# Designing a minibinder for an OB domain-containing protein

The target is an OB domain-containing protein: MVNEVKYQDFAYNIGKVVKIRGKVAKEIWQHMTTIINSHDNMEYFDMEENYQIVVYSKDLISRSGTVELTGELIKIEGKHKNPKSKIHDDFYEFQLIVDSWKEVEID

The starting minibinder is: QDYSSVYYWMPMGGEEDILEFLEEMAKIKDSLIAVVKTVIKVLELLRDNGEITEEEFEEYVEKFFELISQ

The two are predicted to dock like this:
């Protein structure tokens, strides 16, 4: 059974297939960039909890309304490469490798 | 998993940050199609959010293809 998760649950679901809901983002925030050969369509995705996550899919997520994404939740860790930045070393983000997606009705 | 994390990007973008991004992405020698698609997507997002002009977008795309051709 694949469970819908909220941002607060990500730490407990690393490596699992999960469901998230939200919309492809219009306003982008600073995120780590990953290269995933099998899922080379990158999108910025706004979850309903006011959290933005980067997602990677095989097929472009071409809808502007609310969608449900099903995929593998991963944790990406990296270090800051710009010595002039005030951002912390040992930075991490959660990202989703999308297996499937569908529009959901607005309710 | 065959993926690379490169760096912290946006909204602190500027020419120096964009060029550094292009140079780092060009170093990834496997996964060329995914690299190109990701670079183009990032540049499109910057253009569509008003961070770069259409002319700058075209220049950065040209620069990126020069970098991967070396």
């Amino acid at each position: 059974m694949v469970n819908e998760v909220k941002y607060q649950d990500f730490a407990y679901n690393i490596g699992k297939v999960v469901k998230i809901r939200g919309k492809v983002a219009k306003e982008i925030w600073q995120h780590m960039t990953t290269i995933i050969n099998s899922h080379d369509n990158m999108e910025y995705f706004d979850m309903e909890e006011n959290y933005q996550i980067v997602v990677y899919s095989k097929d472009l997520i071409s809808r502007s309304g609310t969608v449900e994404l099903t995929g593998e939740l991963i944790k990406i860790e990296g270090k800051h490469k710009n010595p002039k930045s005030k951002i912390h070393d040992d930075f991490y983000e959660f990202q989703l490798i999308v297996d499937s997606w569908k529009e959901v009705e607005i309710d | 998993q065959d993926y690379s994390s490169v760096y912290y990007w946006m909204p602190m973008g500027g020419e120096e940050d964009i060029l550094e991004f292009l140079e780092e992405m060009a170093k990834i020698k496997d996964s060329l199609i995914a690299v190109v698609k990701t670079v183009i997507k990032v540049l499109e997002l910057l253009r569509d959010n008003g961070e770069i002009t259409e002319e700058e977008f075209e220049e950065y795309v040209e620069k990126f293809f020069e970098l991967i051709s070396q």

Every structure and every verdict on binding here comes from computation, and none from measurement.

## The first helix and the target's K81

Binder E24, on the first helix, forms a salt bridge with target K81. What does E24M do? It is predicted to weaken binding, so the starting design remains the parent, the design on which the next step is made. Methionine finds no lasting partner on the target. The likely cost is the lost charge pair, which a neutral side chain cannot replace.

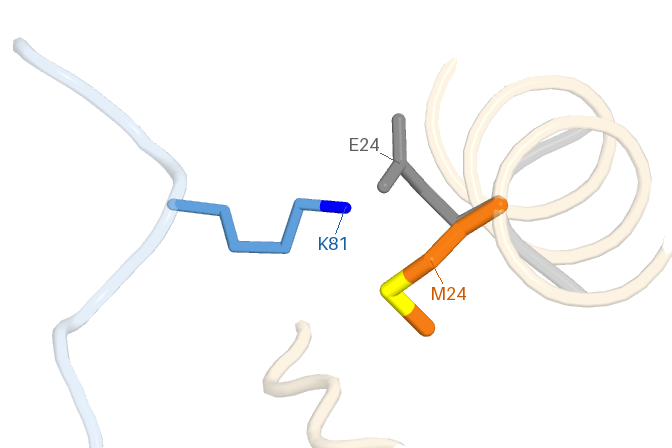
E24M beside target K81, with the old side chain in gray, the new one in orange and the target residue in blue. Throughout, dashed lines are the polar contacts of just the one model drawn; the discussion ignores those that don't recur across predictions.

## The second helix and the target from I35 to Y44

Binder K41 lies against target M42 and pairs with the charge of target E43. How does K41N fare? Predicted binding weakens sharply, and the edit is dropped. The binder can no longer be placed on the target with confidence, so there are no new contacts to read. Asparagine, short and neutral, probably supplies neither lysine's reach across M42 nor its attraction to E43.

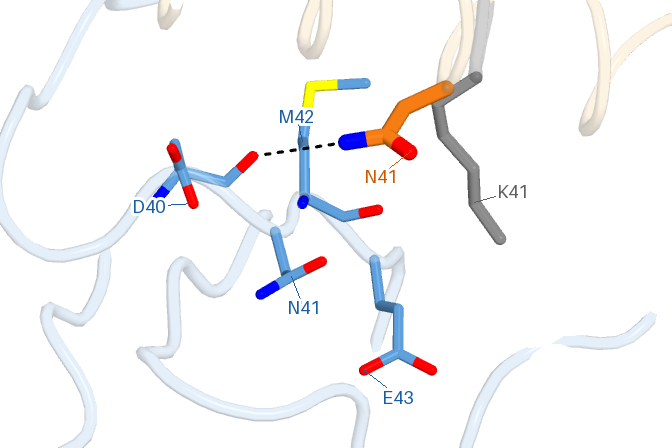
K41N with target D40, N41, M42 and E43.

Binder A34 just grazes target I35, I36, N37 and D40. What follows from A34Y? This too is predicted to weaken binding greatly, and alanine stays. No reliable arrangement of the complex emerges. A plausible reading is that the helix passes too close to the target here to admit an aromatic ring.

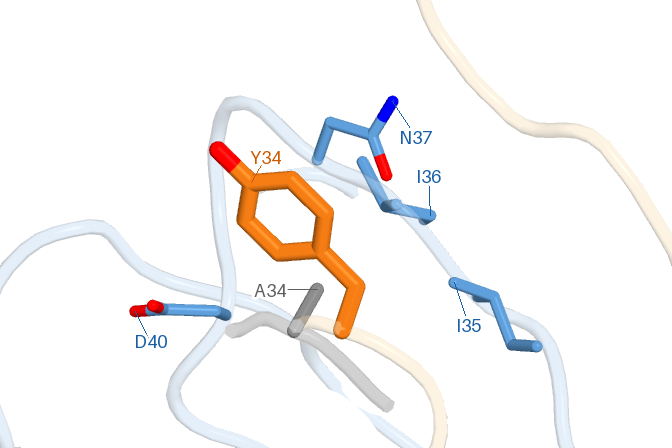
A34Y with target I35, I36, N37 and D40.

Binder K37 rests on target D40, forms a salt bridge with it and hydrogen bonds to target N41. What comes of K37R? Modelled binding weakens, so the parent keeps lysine. Arginine preserves the contacts with D40 but loses the hydrogen bond, which suggests that the shape of the charged tip matters along with its sign.

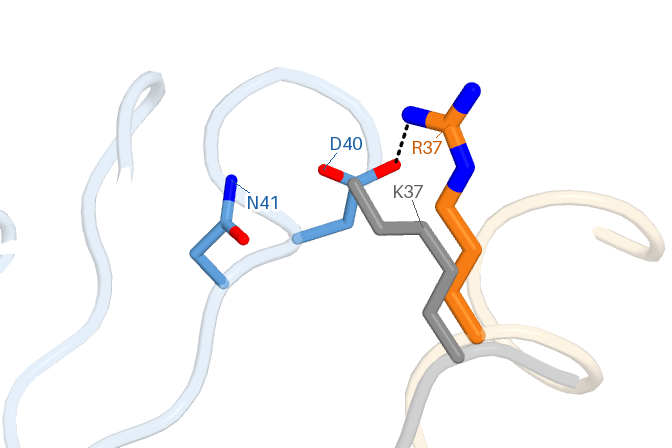
K37R with target D40 and N41.

Binder S4 pairs its backbone with that of target I35, binder E20 skims target K81 and N82, and binder K41 meets target M42 and E43. What happens with S4Y/E20V/K41R? Together they are predicted to strengthen binding, and all three enter the parent.

Y4 keeps the backbone bond and adds packing against I35, V20 meets target P83, and R41 retains lysine's contacts. Binder Y8 also settles against target K81. The added nonpolar contact may explain the gain, but no single edit can be credited.

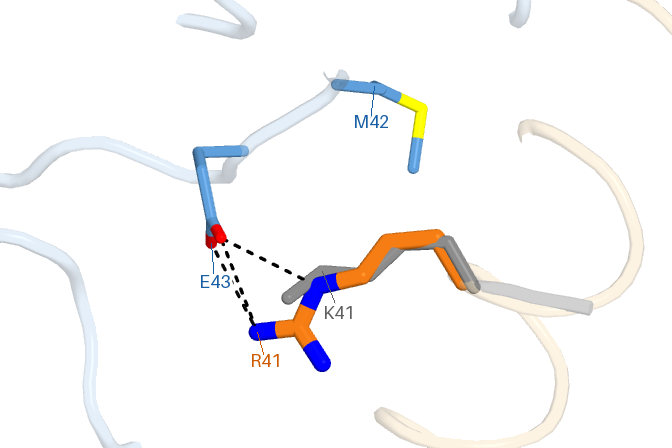
K41R with target M42 and E43.

One helical turn beyond R41, binder L45 sits against target I28 and Y44. What does a charge do here, in L45R? Computed binding strengthens, and R45 is carried forward. Arginine keeps both packing partners while adding a salt bridge to target E43 and a hydrogen bond to the backbone of target A25. Binder M12 also gains contact with target I28 and W29. Arginine's hydrocarbon stem probably does leucine's job, leaving its tip to engage the polar groups around the patch.

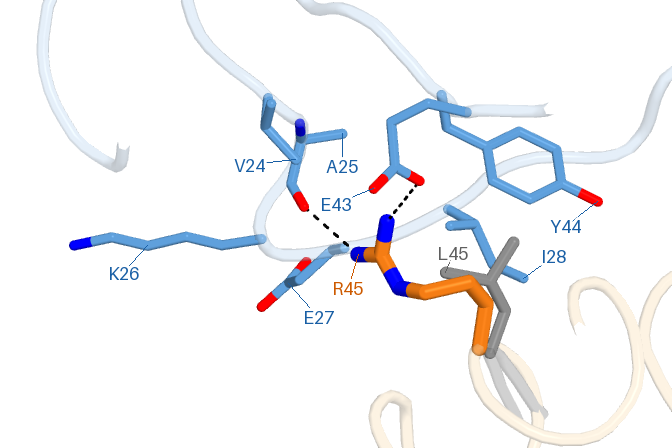
L45R with target V24 through I28, E43 and Y44.

## The target from I28 to I36 and the residues facing it

Binder M12 touches target I28, W29 and Q30, binder V20 touches target P83, and binder T38 lies against target I35 and M42. Where does M12L/V20E/T38N lead? It leads to weaker predicted binding, and the parent stands.

L12 lets go of target I28, E20 pairs with target K81, and N38 keeps threonine's partners while touching target T33 and hydrogen bonding to the backbone of target T34. Elsewhere, binder E16 loses target K84 and binder F21 loses target T33. The new polar bonds may not repay the lost packing, though the edits cannot be judged separately.

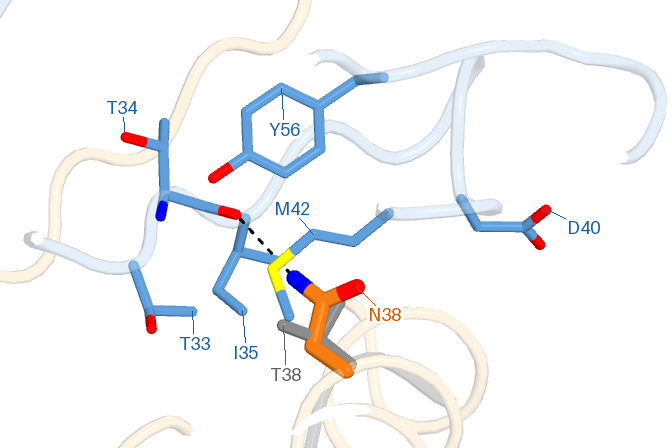
T38N with target T33, T34, I35, D40, M42 and Y56.

Binder F21 leans on target T33, while binder R45 engages target A25, I28, E43 and Y44. What is the effect of F21D/R45G? The pair is expected to weaken binding and is set aside. D21 finds a salt bridge with target K81, but G45 keeps only a faint contact with target I28, and binder M12 loses target I28 and W29. Removing two large side chains probably costs more than the new bridge returns, and glycine may also loosen the helix.

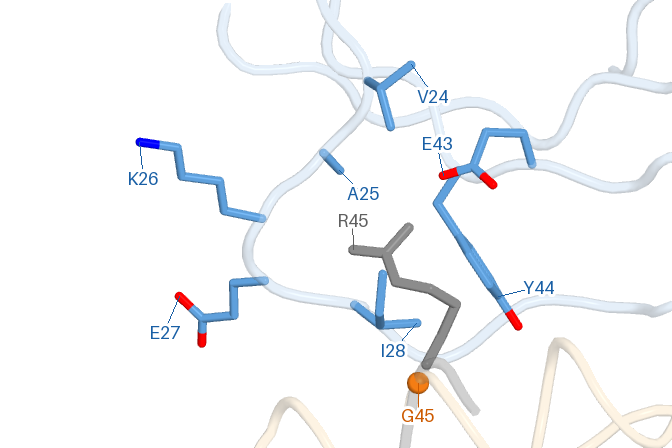
R45G with target V24 through I28, E43 and Y44.

Binder D2 brushes target S38, binder M12 covers target I28 through Q30, and binder F21 meets target T33. What should we expect of D2L/M12K/F21A? Binding is predicted to weaken by a wide margin, and none of the edits is kept. L2 reaches target I36, but neither K12 nor A21 holds a contact. Binder Y7 also loses target M32 and G78, and binder W9 loses target Q30. This widespread loss of packing is a likely cause, although it cannot be traced to one edit.

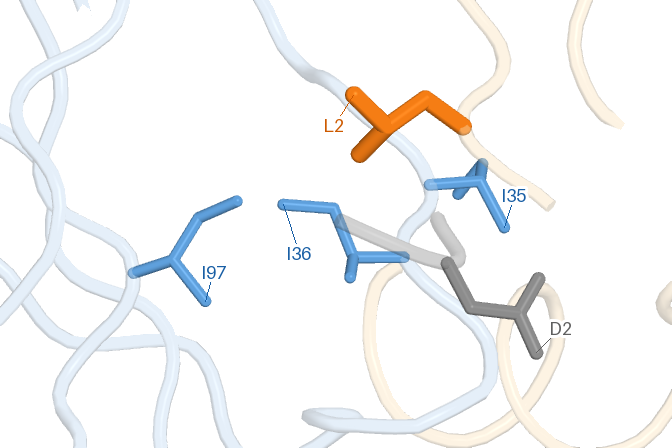
D2L with target I35, I36 and I97, the old binder superimposed on the new pose.

Binder V6 lightly touches target T33 through I35, binder M12 still covers target I28 through Q30, and binder E16 forms a salt bridge with target K84. What about V6L/M12Y/E16D? Predicted binding is essentially unchanged, so the parent is retained. L6 makes a backbone hydrogen bond with T33, D16 keeps the bridge, and Y12 has no stable partner. Gains and losses may cancel, or the contacts of M12 may matter little.

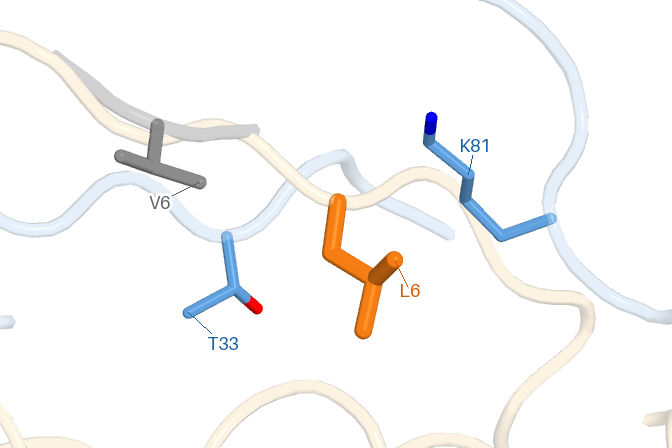
V6L with target T33 and K81, the old binder superimposed on the new pose.

Binder F21 rests on target T33, and binder E51, in the loop after the second helix, has no regular contact. How does F21W/E51Y turn out? It strengthens modelled binding and gives us a new parent.

W21 keeps the packing and adds a hydrogen bond to T33, as an indole NH can and a phenyl ring cannot. Y51 lies against target I28, and binder R45 gains a bond to the backbone of target K26. These additions seem to outweigh the contacts that binder E16 and V20 lose with target K84 and P83, though either edit could be responsible.

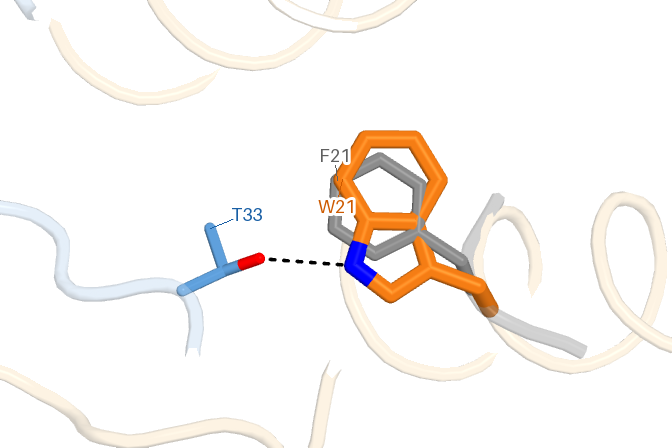
F21W with target T33.

## The middle of the second helix

Binder A34 still makes only light contact with target I35, I36, N37 and D40. How does a modest enlargement, A34V, compare? The prediction is weaker binding, and alanine is kept. Valine presses against I35 and D40, and binder K37 gains a hydrogen bond to target N41, so the contacts alone do not explain the result. Crowding would fit both substitutions here, since the much larger tyrosine fares far worse against its own parent.

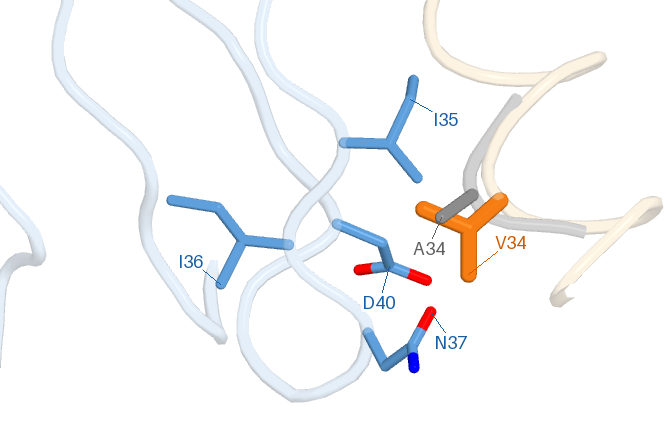
A34V with target I35, I36, N37 and D40.

Binder R41 stretches over target M42 to pair with target E43. What does R41V bring? Computed binding weakens, and arginine stays. Valine scarcely reaches M42 and cannot form the salt bridge, while binder V6 loses its backbone bond with target T33. Lysine and arginine both serve here and asparagine and valine do not, so the position appears to need a long, positive side chain.

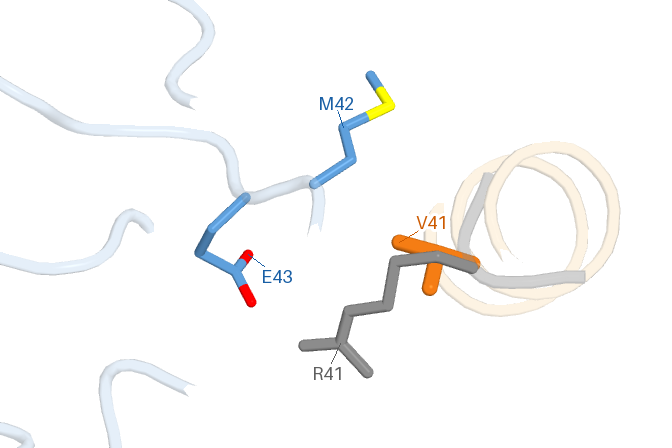
R41V with target M42 and E43.

## The binder's strand, its loops and the second helix

Binder D2 skirts target I35 through N37, binder Y4 pairs backbones with target I35, and binder M10 makes a backbone hydrogen bond to target Q30. What results from D2N/Y4G/M10L? The step is predicted to weaken binding and is discarded. N2 remains peripheral, G4 keeps the backbone pairing, and L10 touches Q30 without the hydrogen bond. That lost bond could be the cause, as could glycine's flexibility within a strand.

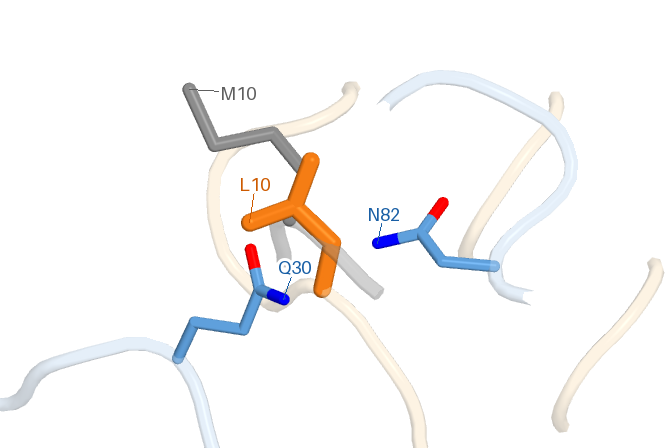
M10L with target Q30 and N82.

Binder M10 bonds to target Q30, binder K37 pairs with target D40, and binder R45 engages target A25, K26, I28, E43 and Y44. How does the complex respond to M10G/K37N/R45L? Predicted binding weakens severely, leaving the parent in place.

Binder G10 and N37 hardly reach the target. L45 retains packing with target I28 and Y44 but has neither the salt bridge nor the backbone bonds. Losing the charge pairs with both D40 and E43 probably accounts for much of the drop, though glycine in the loop may contribute.

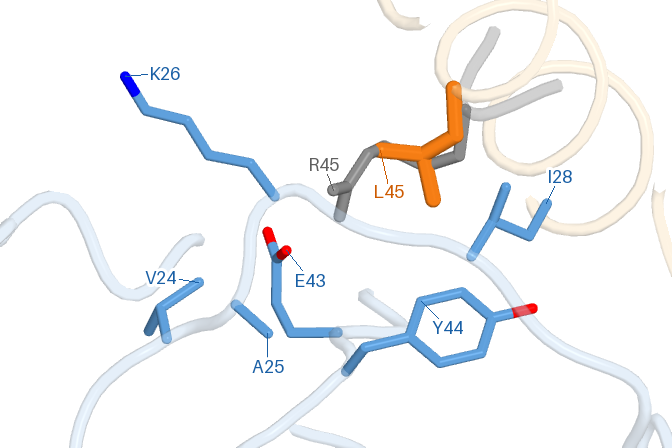
R45L with target V24, A25, K26, I28, E43 and Y44.

Binder D2 skirts target I35 through N37, binder S5 grazes target T33, T34, I76 and E77, and binder Y7 lies against target F91. What does D2S/S5D/Y7Q do? Expected binding stays about level, and the parent is kept. S2 and D5 make only glancing contacts, and Q7 leaves F91 to brush target H80. Meanwhile binder V6 gains packing with target T33, and binder K37 bonds to target N41. The edited side chains may contribute little, or these gains may offset the lost ring.

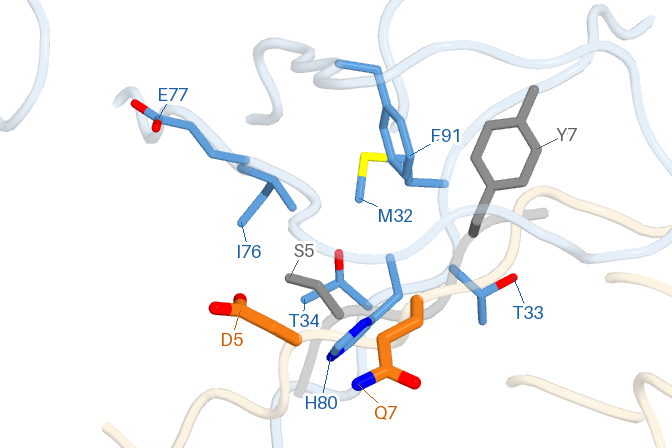
Y7Q and S5D with target M32, T33, T34, I76, E77, H80 and F91.

## The whole interface

The best design carries S4Y/E20V/F21W/K41R/L45R/E51Y. Its interface is modelled with confidence, and it is predicted to bind far more strongly than the starting design.

Its sequence is: QDYYSVYYWMPMGGEEDILVWLEEMAKIKDSLIAVVKTVIRVLERLRDNGYITEEEFEEYVEKFFELISQ

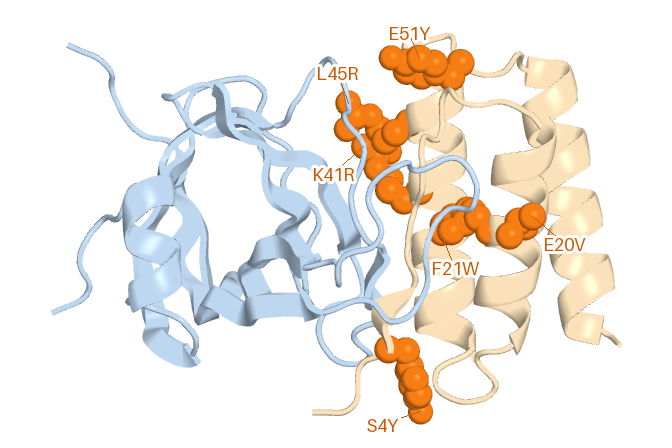
The final complex, with the target in pale blue, the binder in pale orange and the side chains that differ from the start as orange spheres.

So what does this target want? The predictions favor a helix that presents long, positive side chains to target D40 and E43: lysine at binder position 37, arginine or lysine at 41, and arginine at 45. R45 is the one gain isolated by a single edit, and it combines nonpolar packing, a salt bridge and bonds to the target's backbone. Binder position 34 does best as a small alanine.

The favored design also pairs its backbone at positions 4 and 6 with target I35 and T33, and surrounds target I35 with binder M25, V35 and T38. Aromatic residues at binder positions 21 and 51, facing target T33 and I28, are favored as a pair.

The predictions argue against bulk at binder position 34, short neutral residues at 41, and giving up the salt bridge of E24. With less certainty, because the edits come in groups, they also discourage removing the ring at 21 or placing glycine at 4, 10 or 45.